# Nanobody mutations against a bL12 domain-containing protein

The target is the large ribosomal subunit protein bL12 C-terminal domain-containing protein from Hyphomonadaceae.

Target sequence: MEDYLDKILQPEVLFTLFVVFLFGRAIAGGRKKENSLSPTPPTPAEVDAALKRVTMSKWLEIDAELDARKKIRAIKLLRDATGLGLKDSKEAIEERERKRDLRL

Starting nanobody, numbered sequentially rather than by an antibody scheme: QVQLQESGGGLVQAGGSLRLSCAASGRTSSITFMGWFRQAPGKEREFVAAISRSGSRTYDADSVKGRFAISRDNAKNTVYLQMNSLKPEDTAVYYCAALVYVRSGGTVKYYFYWGQGTQVTVSS

Here is the predicted structure of the unmutated complex.
Amino acid sequence: MEDYLDKILQPEVLFTLFVVFLFGRAIAGGRKKENSLSPTPPTPAEVDAALKRVTMSKWLEIDAELDARKKIRAIKLLRDATGLGLKDSKEAIEERERKRDLRL
Amino acid sequence: QVQLQESGGGLVQAGGSLRLSCAASGRTSSITFMGWFRQAPGKEREFVAAISRSGSRTYDADSVKGRFAISRDNAKNTVYLQMNSLKPEDTAVYYCAALVYVRSGGTVKYYFYWGQGTQVTVSS
Repeated sequence: MEDYLDKILQPEVLFTLFVVFLFGRAIAGGRKKENSLSPTPPTPAEVDAALKRVTMSKWLEIDAELDARKKIRAIKLLRDATGLGLKDSKEAIEERERKRDLRL
Repeated sequence: QVQLQESGGGLVQAGGSLRLSCAASGRTSSITFMGWFRQAPGKEREFVAAISRSGSRTYDADSVKGRFAISRDNAKNTVYLQMNSLKPEDTAVYYCAALVYVRSGGTVKYYFYWGQGTQVTVSS
């Protein structure tokens, strides 16, 4: 019983929008994730939500690797930050590369 | 190994302008990005702007887009934040940040170095 309240009131839950009293999503430690492929493929909306959780600090690291032409390391950084599988992470990195190239 | 010194903060009326500077010293060759974050009282530190080592890529938060401009002087390892059309909501401590690439034991890691911060206060 009290374990539910502790999880609901944790800072990570407060960060992800708002704590629902009594019960909110237990988002605490979500980055402890199954850092491998998901048992079911995420939807495009779930991929989008995962990408939106990436901090700008992490995007700067990813872009530093892309500037160094280390795409495989950039993909790993994104996988580690999101918990997305290899395919979704690779596609997101390639889309980011295309957007960067269009601005050049 | 990297030291950052901010300057240019202060008190300004709404609608006014300020220019922040951040000079990097030490082992600056490992810096990949420099930029600014800010922290208002009771809020988390938030991203403001960043610029790549080459100057070819700039980033700015939506809340400051069109009002703030980041630039750099490569010869001096110095970045600038031109802040125009300031609003009271821009009141915060502004921290210079440098993203540093470090190779250790065959692995690569990134670290942020931070300045001490400079206060920007925008009065109504």

All structures and binding outcomes here are computed predictions, not measurements.

## Trial 1

Q: Is the Y101R variant predicted to improve on the starting binder?

A: Yes, it is an improvement. In the binder's CDR3 loop, Y101 only grazes target R73, whereas arginine forms a salt bridge with target E65. That charge pairing probably outweighs the positive charge of R73 nearby. Elsewhere, binder Y110 gains a hydrogen bond to the backbone of target E61, and binder R57 stops packing against target R100. This variant becomes the parent, the design that further mutations build on.

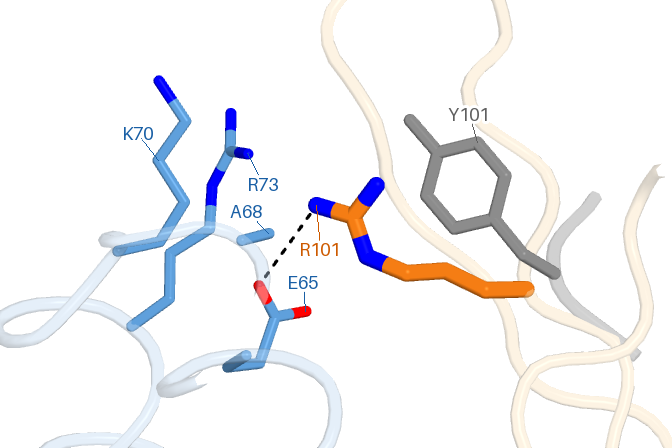
Y101R near target E65, K70 and R73, with the old side chain in gray, the new one in orange and target residues in blue. Throughout, dashed lines are the polar contacts of just the one model drawn; only those that persist from model to model count as bonds in the text.

## Trial 2

Q: Does L99M reduce predicted binding to the target?

A: No, binding holds. At this CDR3 position, leucine and methionine both rest against target L60 and E61, so either greasy side chain seems adequate. The pose shifts, with binder R57 regaining its packing on target R100 while binder T32 and Y110 leave target A64. The parent is unchanged.

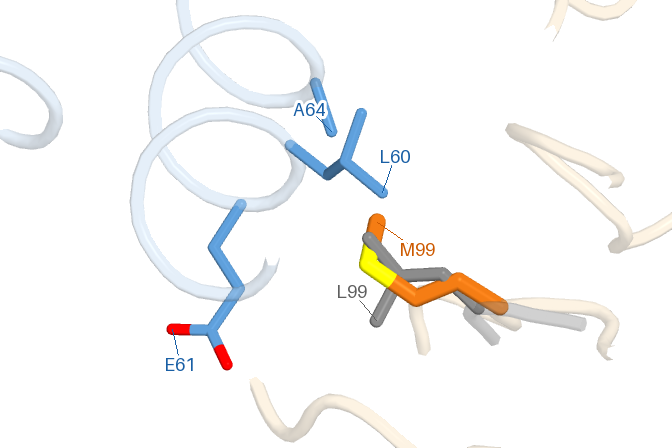
L99M beside target L60, E61 and A64.

## Trial 3

Q: Would a variant with F33Y and R57W be expected to bind less well than the parent?

A: No, it would bind better. In CDR1, tyrosine keeps phenylalanine's contacts with target L60, D63 and A64, and adds a hydrogen bond to target D67. In CDR2, tryptophan exchanges arginine's salt bridge with D67 for a hydrogen bond and lies against target R100 and L104, removing a positive charge near R100.

The pose moves, and binder T58 and Y59 gain hydrogen bonds to target R103 and R100, respectively. This trial alone cannot divide the credit. Both mutations are carried forward.

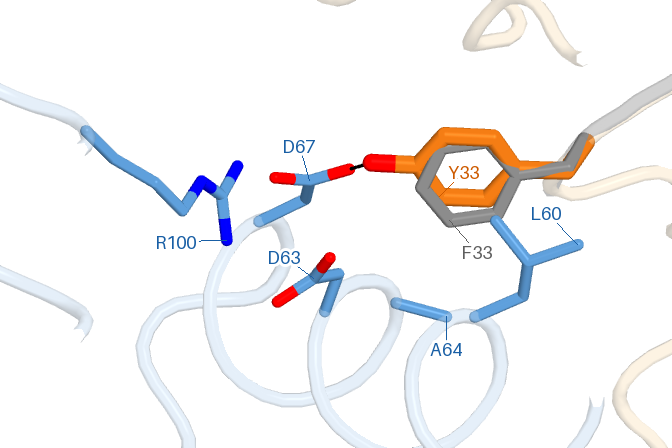
F33Y with target L60, D63, A64 and D67.

## Trial 4

Q: If the Y113N variant were made, would its predicted grip on the target loosen?

A: No, its grip stays about the same. Neither tyrosine nor asparagine makes lasting target contact from this spot at the end of CDR3, which probably explains the indifference. The parent keeps Y113.

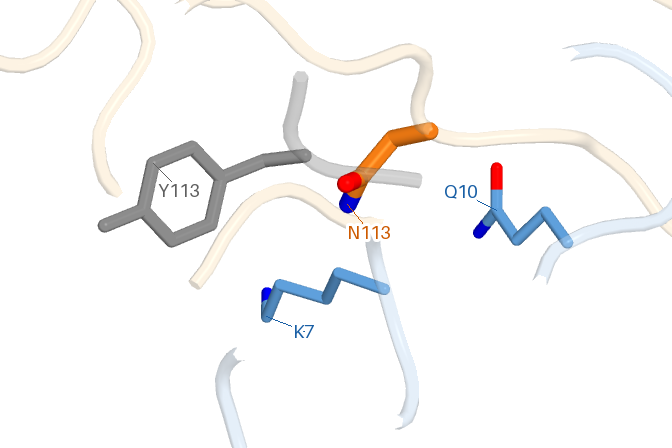
Y113N with target K7 and Q10.

## Trial 5

Q: Does the Y110G variant bind less well than the parent in the predictions?

A: No, just about as well. The CDR3 tyrosine covers target E61, A64 and E65 and hydrogen-bonds to E65, and glycine gives all of that up. Binder F112 picks up contact with target L60, but the contacts do not fully explain why the loss is tolerated. The mutation is not kept.

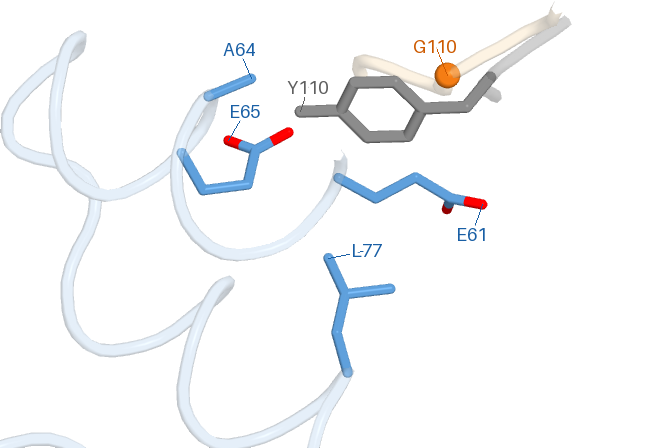
Y110G beside target E61, A64, E65 and L77.

## Trial 6

Q: Could you tell me whether Y113L tends to improve or spoil predicted binding?

A: It seems to do neither. The pose shifts, but leucine, like the CDR3 tyrosine it replaces, finds no stable partner on the target. Aromatic, polar and aliphatic side chains have now fared alike here, and the parent stays.

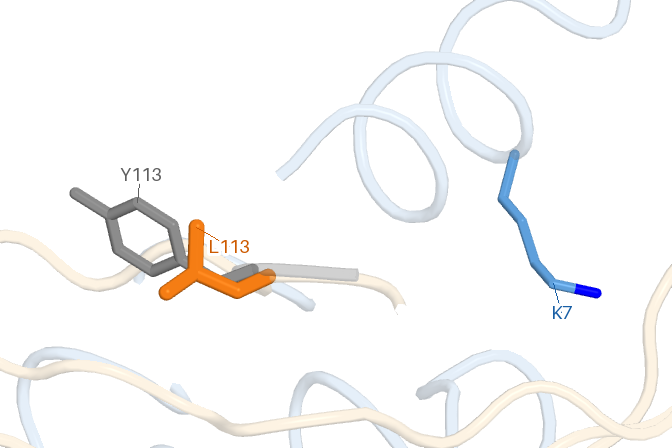
Y113L with target K7.

## Trial 7

Q: Is the variant with Y110F and F112Y a predicted improvement over the parent?

A: Yes, it is a step forward. In CDR3, F110 gives up the hydrogen bond to target E65 but still covers E61, A64 and E65, and now meets the hydrophobic L77. Binder Y112 keeps phenylalanine's packing against target S57 and adds a hydrogen bond to its backbone. A hydroxyl may simply be more useful at 112 than at 110, though neither mutation is tested alone. Both join the parent.

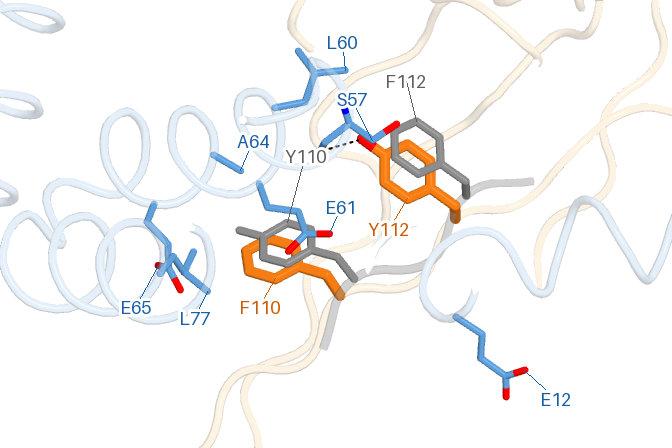
Y110F and F112Y with target S57, E61, A64, E65 and L77.

## Trial 8

Q: Do T58I and L99R together reduce predicted binding?

A: Yes, sharply, and the variant cannot be placed reliably on the target. In the parent, CDR2 residue T58 hydrogen-bonds to target R103 through its backbone, which isoleucine could in principle also do. Binder L99 sits against target L60 and E61, where a long, charged arginine may fit poorly despite the neighbouring acid. The blame cannot be separated, and both mutations are dropped.

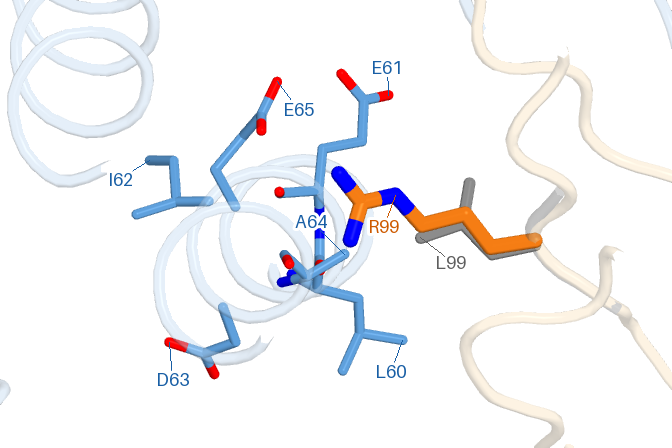
L99R, overlaid on the parent's pose, with target L60, E61 and A64.

## Trial 9

Q: Would a variant with R101S and G106N be expected to bind less well than the parent?

A: Yes, less well. In CDR3, serine loses the salt bridge with target E65 and only brushes target A64, while N106 preserves glycine's backbone hydrogen bond to target R73. The binder's own R103 takes over the pairing with E65 and touches target K70, but binder V108 and F110 lose contact with target R73 and A64, respectively. The substitute bridge apparently falls short, although either mutation could contribute. Neither is kept.

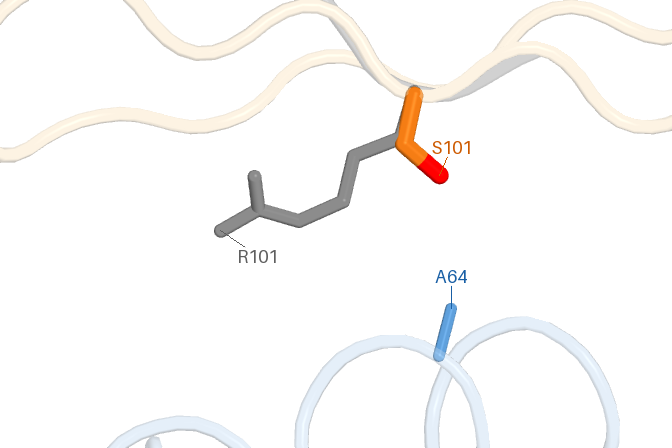
R101S beside target A64.

## Trial 10

Q: If the A50K variant were made, would it lose grip in the model?

A: Yes, its grip would loosen greatly. The small CDR2 alanine tucks against target L60. Lysine reaches M56 as well and forms a salt bridge with target D63, but approaches the positive target R96. Binder Y59 loses both its packing on L60 and its hydrogen bond to D63, suggesting that lysine crowds out a useful neighbour. New contacts made by binder R101 and Y112 do not compensate, and A50 stays.

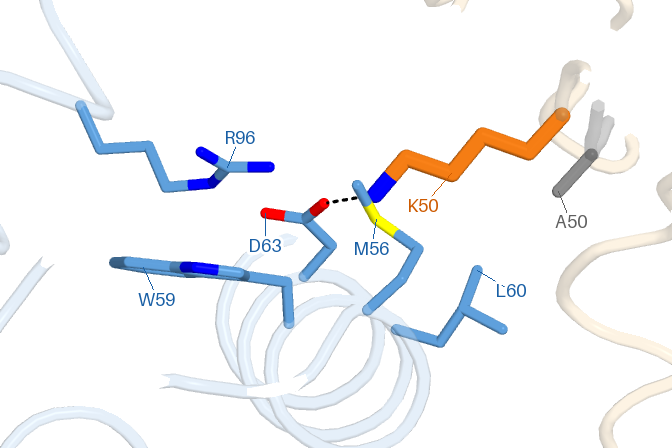
A50K among target M56, L60, D63 and R96.

## Trial 11

Q: Does the variant with R101Y and Y112L bind less well than the parent, as modelled?

A: Yes, far less well, and no trustworthy binding position emerges. These CDR3 mutations remove the charge that pairs with target E65 and the tyrosine that packs and hydrogen-bonds at target S57. Trial 1 suggests that the first loss matters, but the share of the second is unknown. The parent stands.

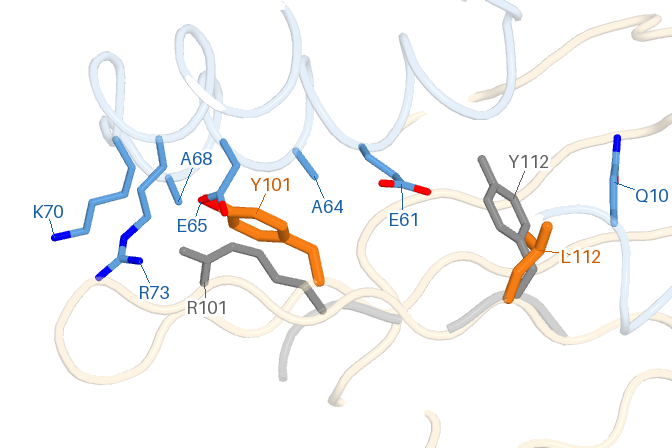
R101Y and Y112L, overlaid on the parent's pose, with target Q10, E61, E65 and R73.

## Trial 12

Q: I would like to know whether Y33F tends to improve or spoil predicted binding.

A: It tends to spoil it. The CDR1 ring still lies against target L60, D63 and A64, but without a hydroxyl it cannot hydrogen-bond to target D67. This isolated reversal suggests that the bond contributed to the gain in trial 3. Y33 is retained.

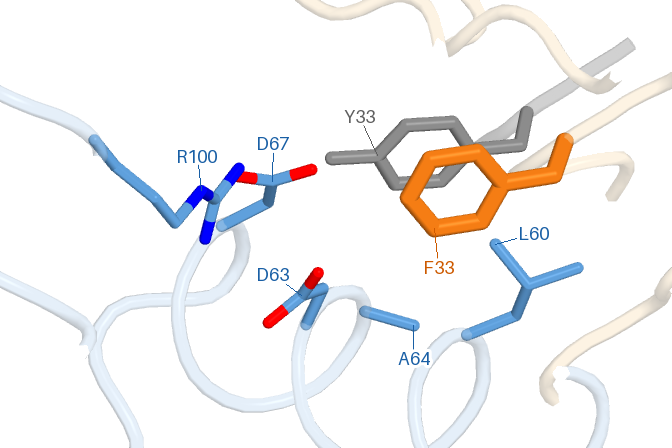
Y33F with target L60, D63, A64 and D67.

## Trial 13

Q: Is the variant with W57E and T58D predicted to improve on the parent?

A: No, it is a large step backward. In the parent's CDR2, W57 engages target D67 and R100, and the T58 backbone bonds to target R103. In the variant's shifted pose, E57 has no lasting contact, D58 just skims target K32, and binder Y112 loses its packing on target S57. Repulsion between the added acids and target D63 and D67 is a possible cause. Both mutations are discarded.

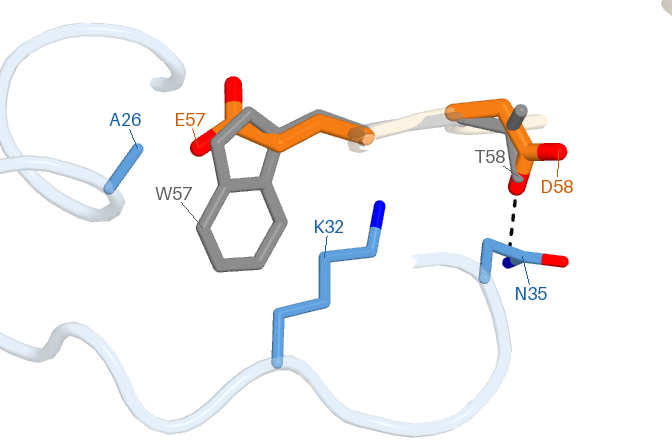
W57E and T58D with target A26, K32 and N35.

## Trial 14

Q: Do R101K and F110I together reduce modelled binding?

A: Yes, by a wide margin. In CDR3, lysine preserves the salt bridge with target E65, while isoleucine keeps only target E61, losing phenylalanine's contacts with A64, E65 and L77. Lost packing is a tempting explanation, yet an earlier parent tolerated glycine at 110. The branched isoleucine may suit the loop poorly, or lysine may be an imperfect stand-in for arginine. Neither is adopted.

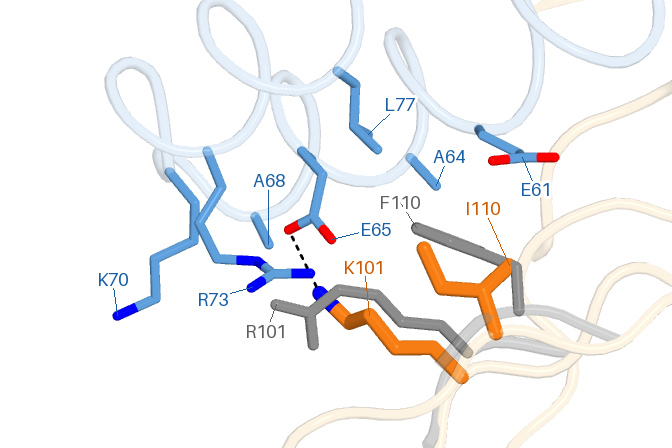
R101K and F110I with target E61, A64, E65, R73 and L77.

## Trial 15

Q: Would a variant with T32L and Y112L be predicted to bind less well than the parent?

A: Yes, much less well. In CDR1, L32 touches target A64 just as threonine does. In CDR3, L112 loses tyrosine's packing and hydrogen bond at target S57, and binder F110 also comes away from A64. The contacts point toward Y112L, though T32L cannot be cleared. The parent is unchanged.

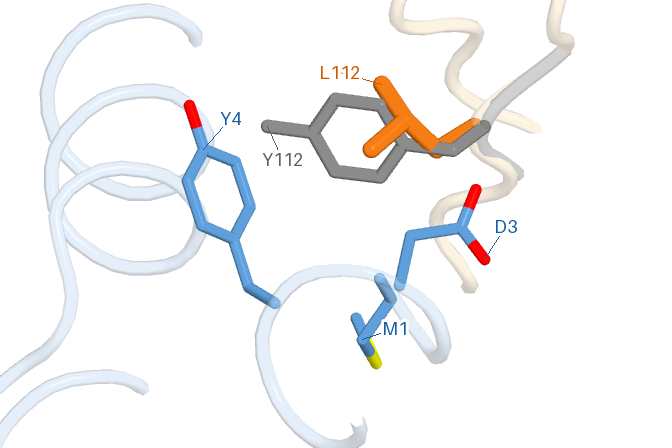
Y112L with target M1, D3 and Y4.

## Trial 16

Q: If the W57R variant were made, would its predicted grip weaken?

A: No, it stays much the same. In CDR2, arginine replaces tryptophan's hydrogen bond to target D67 with a salt bridge and still packs against target R100, despite their like charges. Either side chain seems to serve, which further suggests that F33Y drove the gain in trial 3. The parent keeps W57.

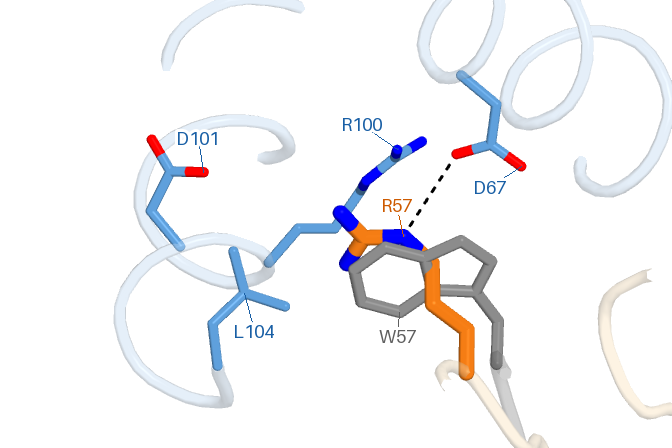
W57R beside target D67, R100 and L104.

## Trial 17

Q: Does the variant with Y59F and Y112L bind less well than the parent in the predictions?

A: Yes, far less well, with no dependable pose. In the parent's CDR2, Y59 rests on target M56 and L60 and hydrogen-bonds to D63, a bond phenylalanine cannot make. Y112L again removes the CDR3 ring and hydroxyl at target S57. Every variant containing Y112L fares poorly, but always alongside another mutation, so the cost of each remains uncertain. Neither is kept.

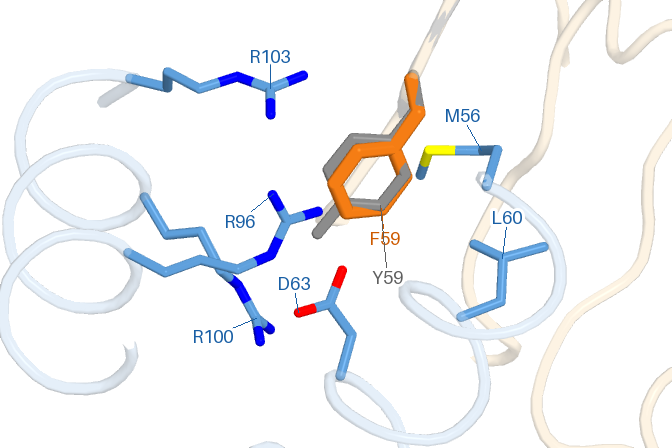
Y59F, overlaid on the parent's pose, with target M56, L60 and D63.

## The best design

The trial 7 variant is the best overall, carrying F33Y, R57W, Y101R, Y110F and F112Y. It is predicted to bind far better than the starting nanobody, with a confidently modelled interface.

Final sequence: QVQLQESGGGLVQAGGSLRLSCAASGRTSSITYMGWFRQAPGKEREFVAAISRSGSWTYDADSVKGRFAISRDNAKNTVYLQMNSLKPEDTAVYYCAALVRVRSGGTVKFYYYWGQGTQVTVSS

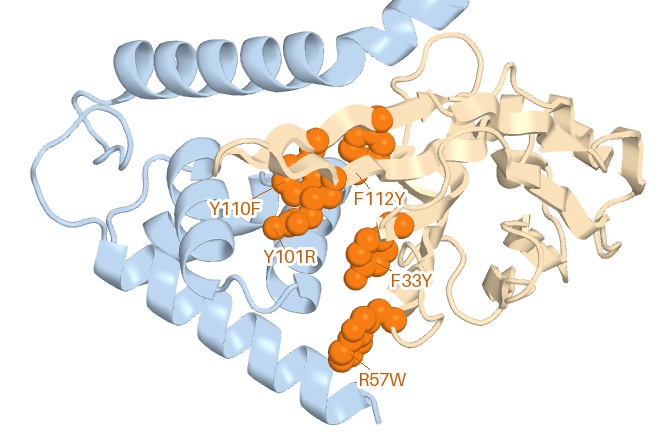
The whole final complex, with the target in pale blue, the binder in pale orange and the side chains that differ from the start as orange spheres.

## What this target wants from a binder

The predictions favor covering the target's helical surface around M56, L60 and A64 with nonpolar groups while supplying partners for the acids D63, E65 and D67. The clearest preferences are tyrosine at binder position 33, bonding to target D67, and arginine at 101, pairing with target E65. Around target L60, the favored arrangement is a small alanine at binder 50, tyrosine at 59, and leucine or methionine at 99.

Binder 57 accepts tryptophan or arginine, both of which reach target D67 and R100, and 113 tolerates varied side chains. Phenylalanine at 110 and tyrosine at 112 are favored as a pair, engaging target L77 and S57.

The predictions argue against lysine at binder 50 and against removing the hydroxyl at 33. On the less certain evidence of paired mutations, they also discourage acids at 57 and 58, arginine at 99, isoleucine at 110 and leucine at 112. A new salt bridge appears worthwhile only if the surrounding interface can accommodate it.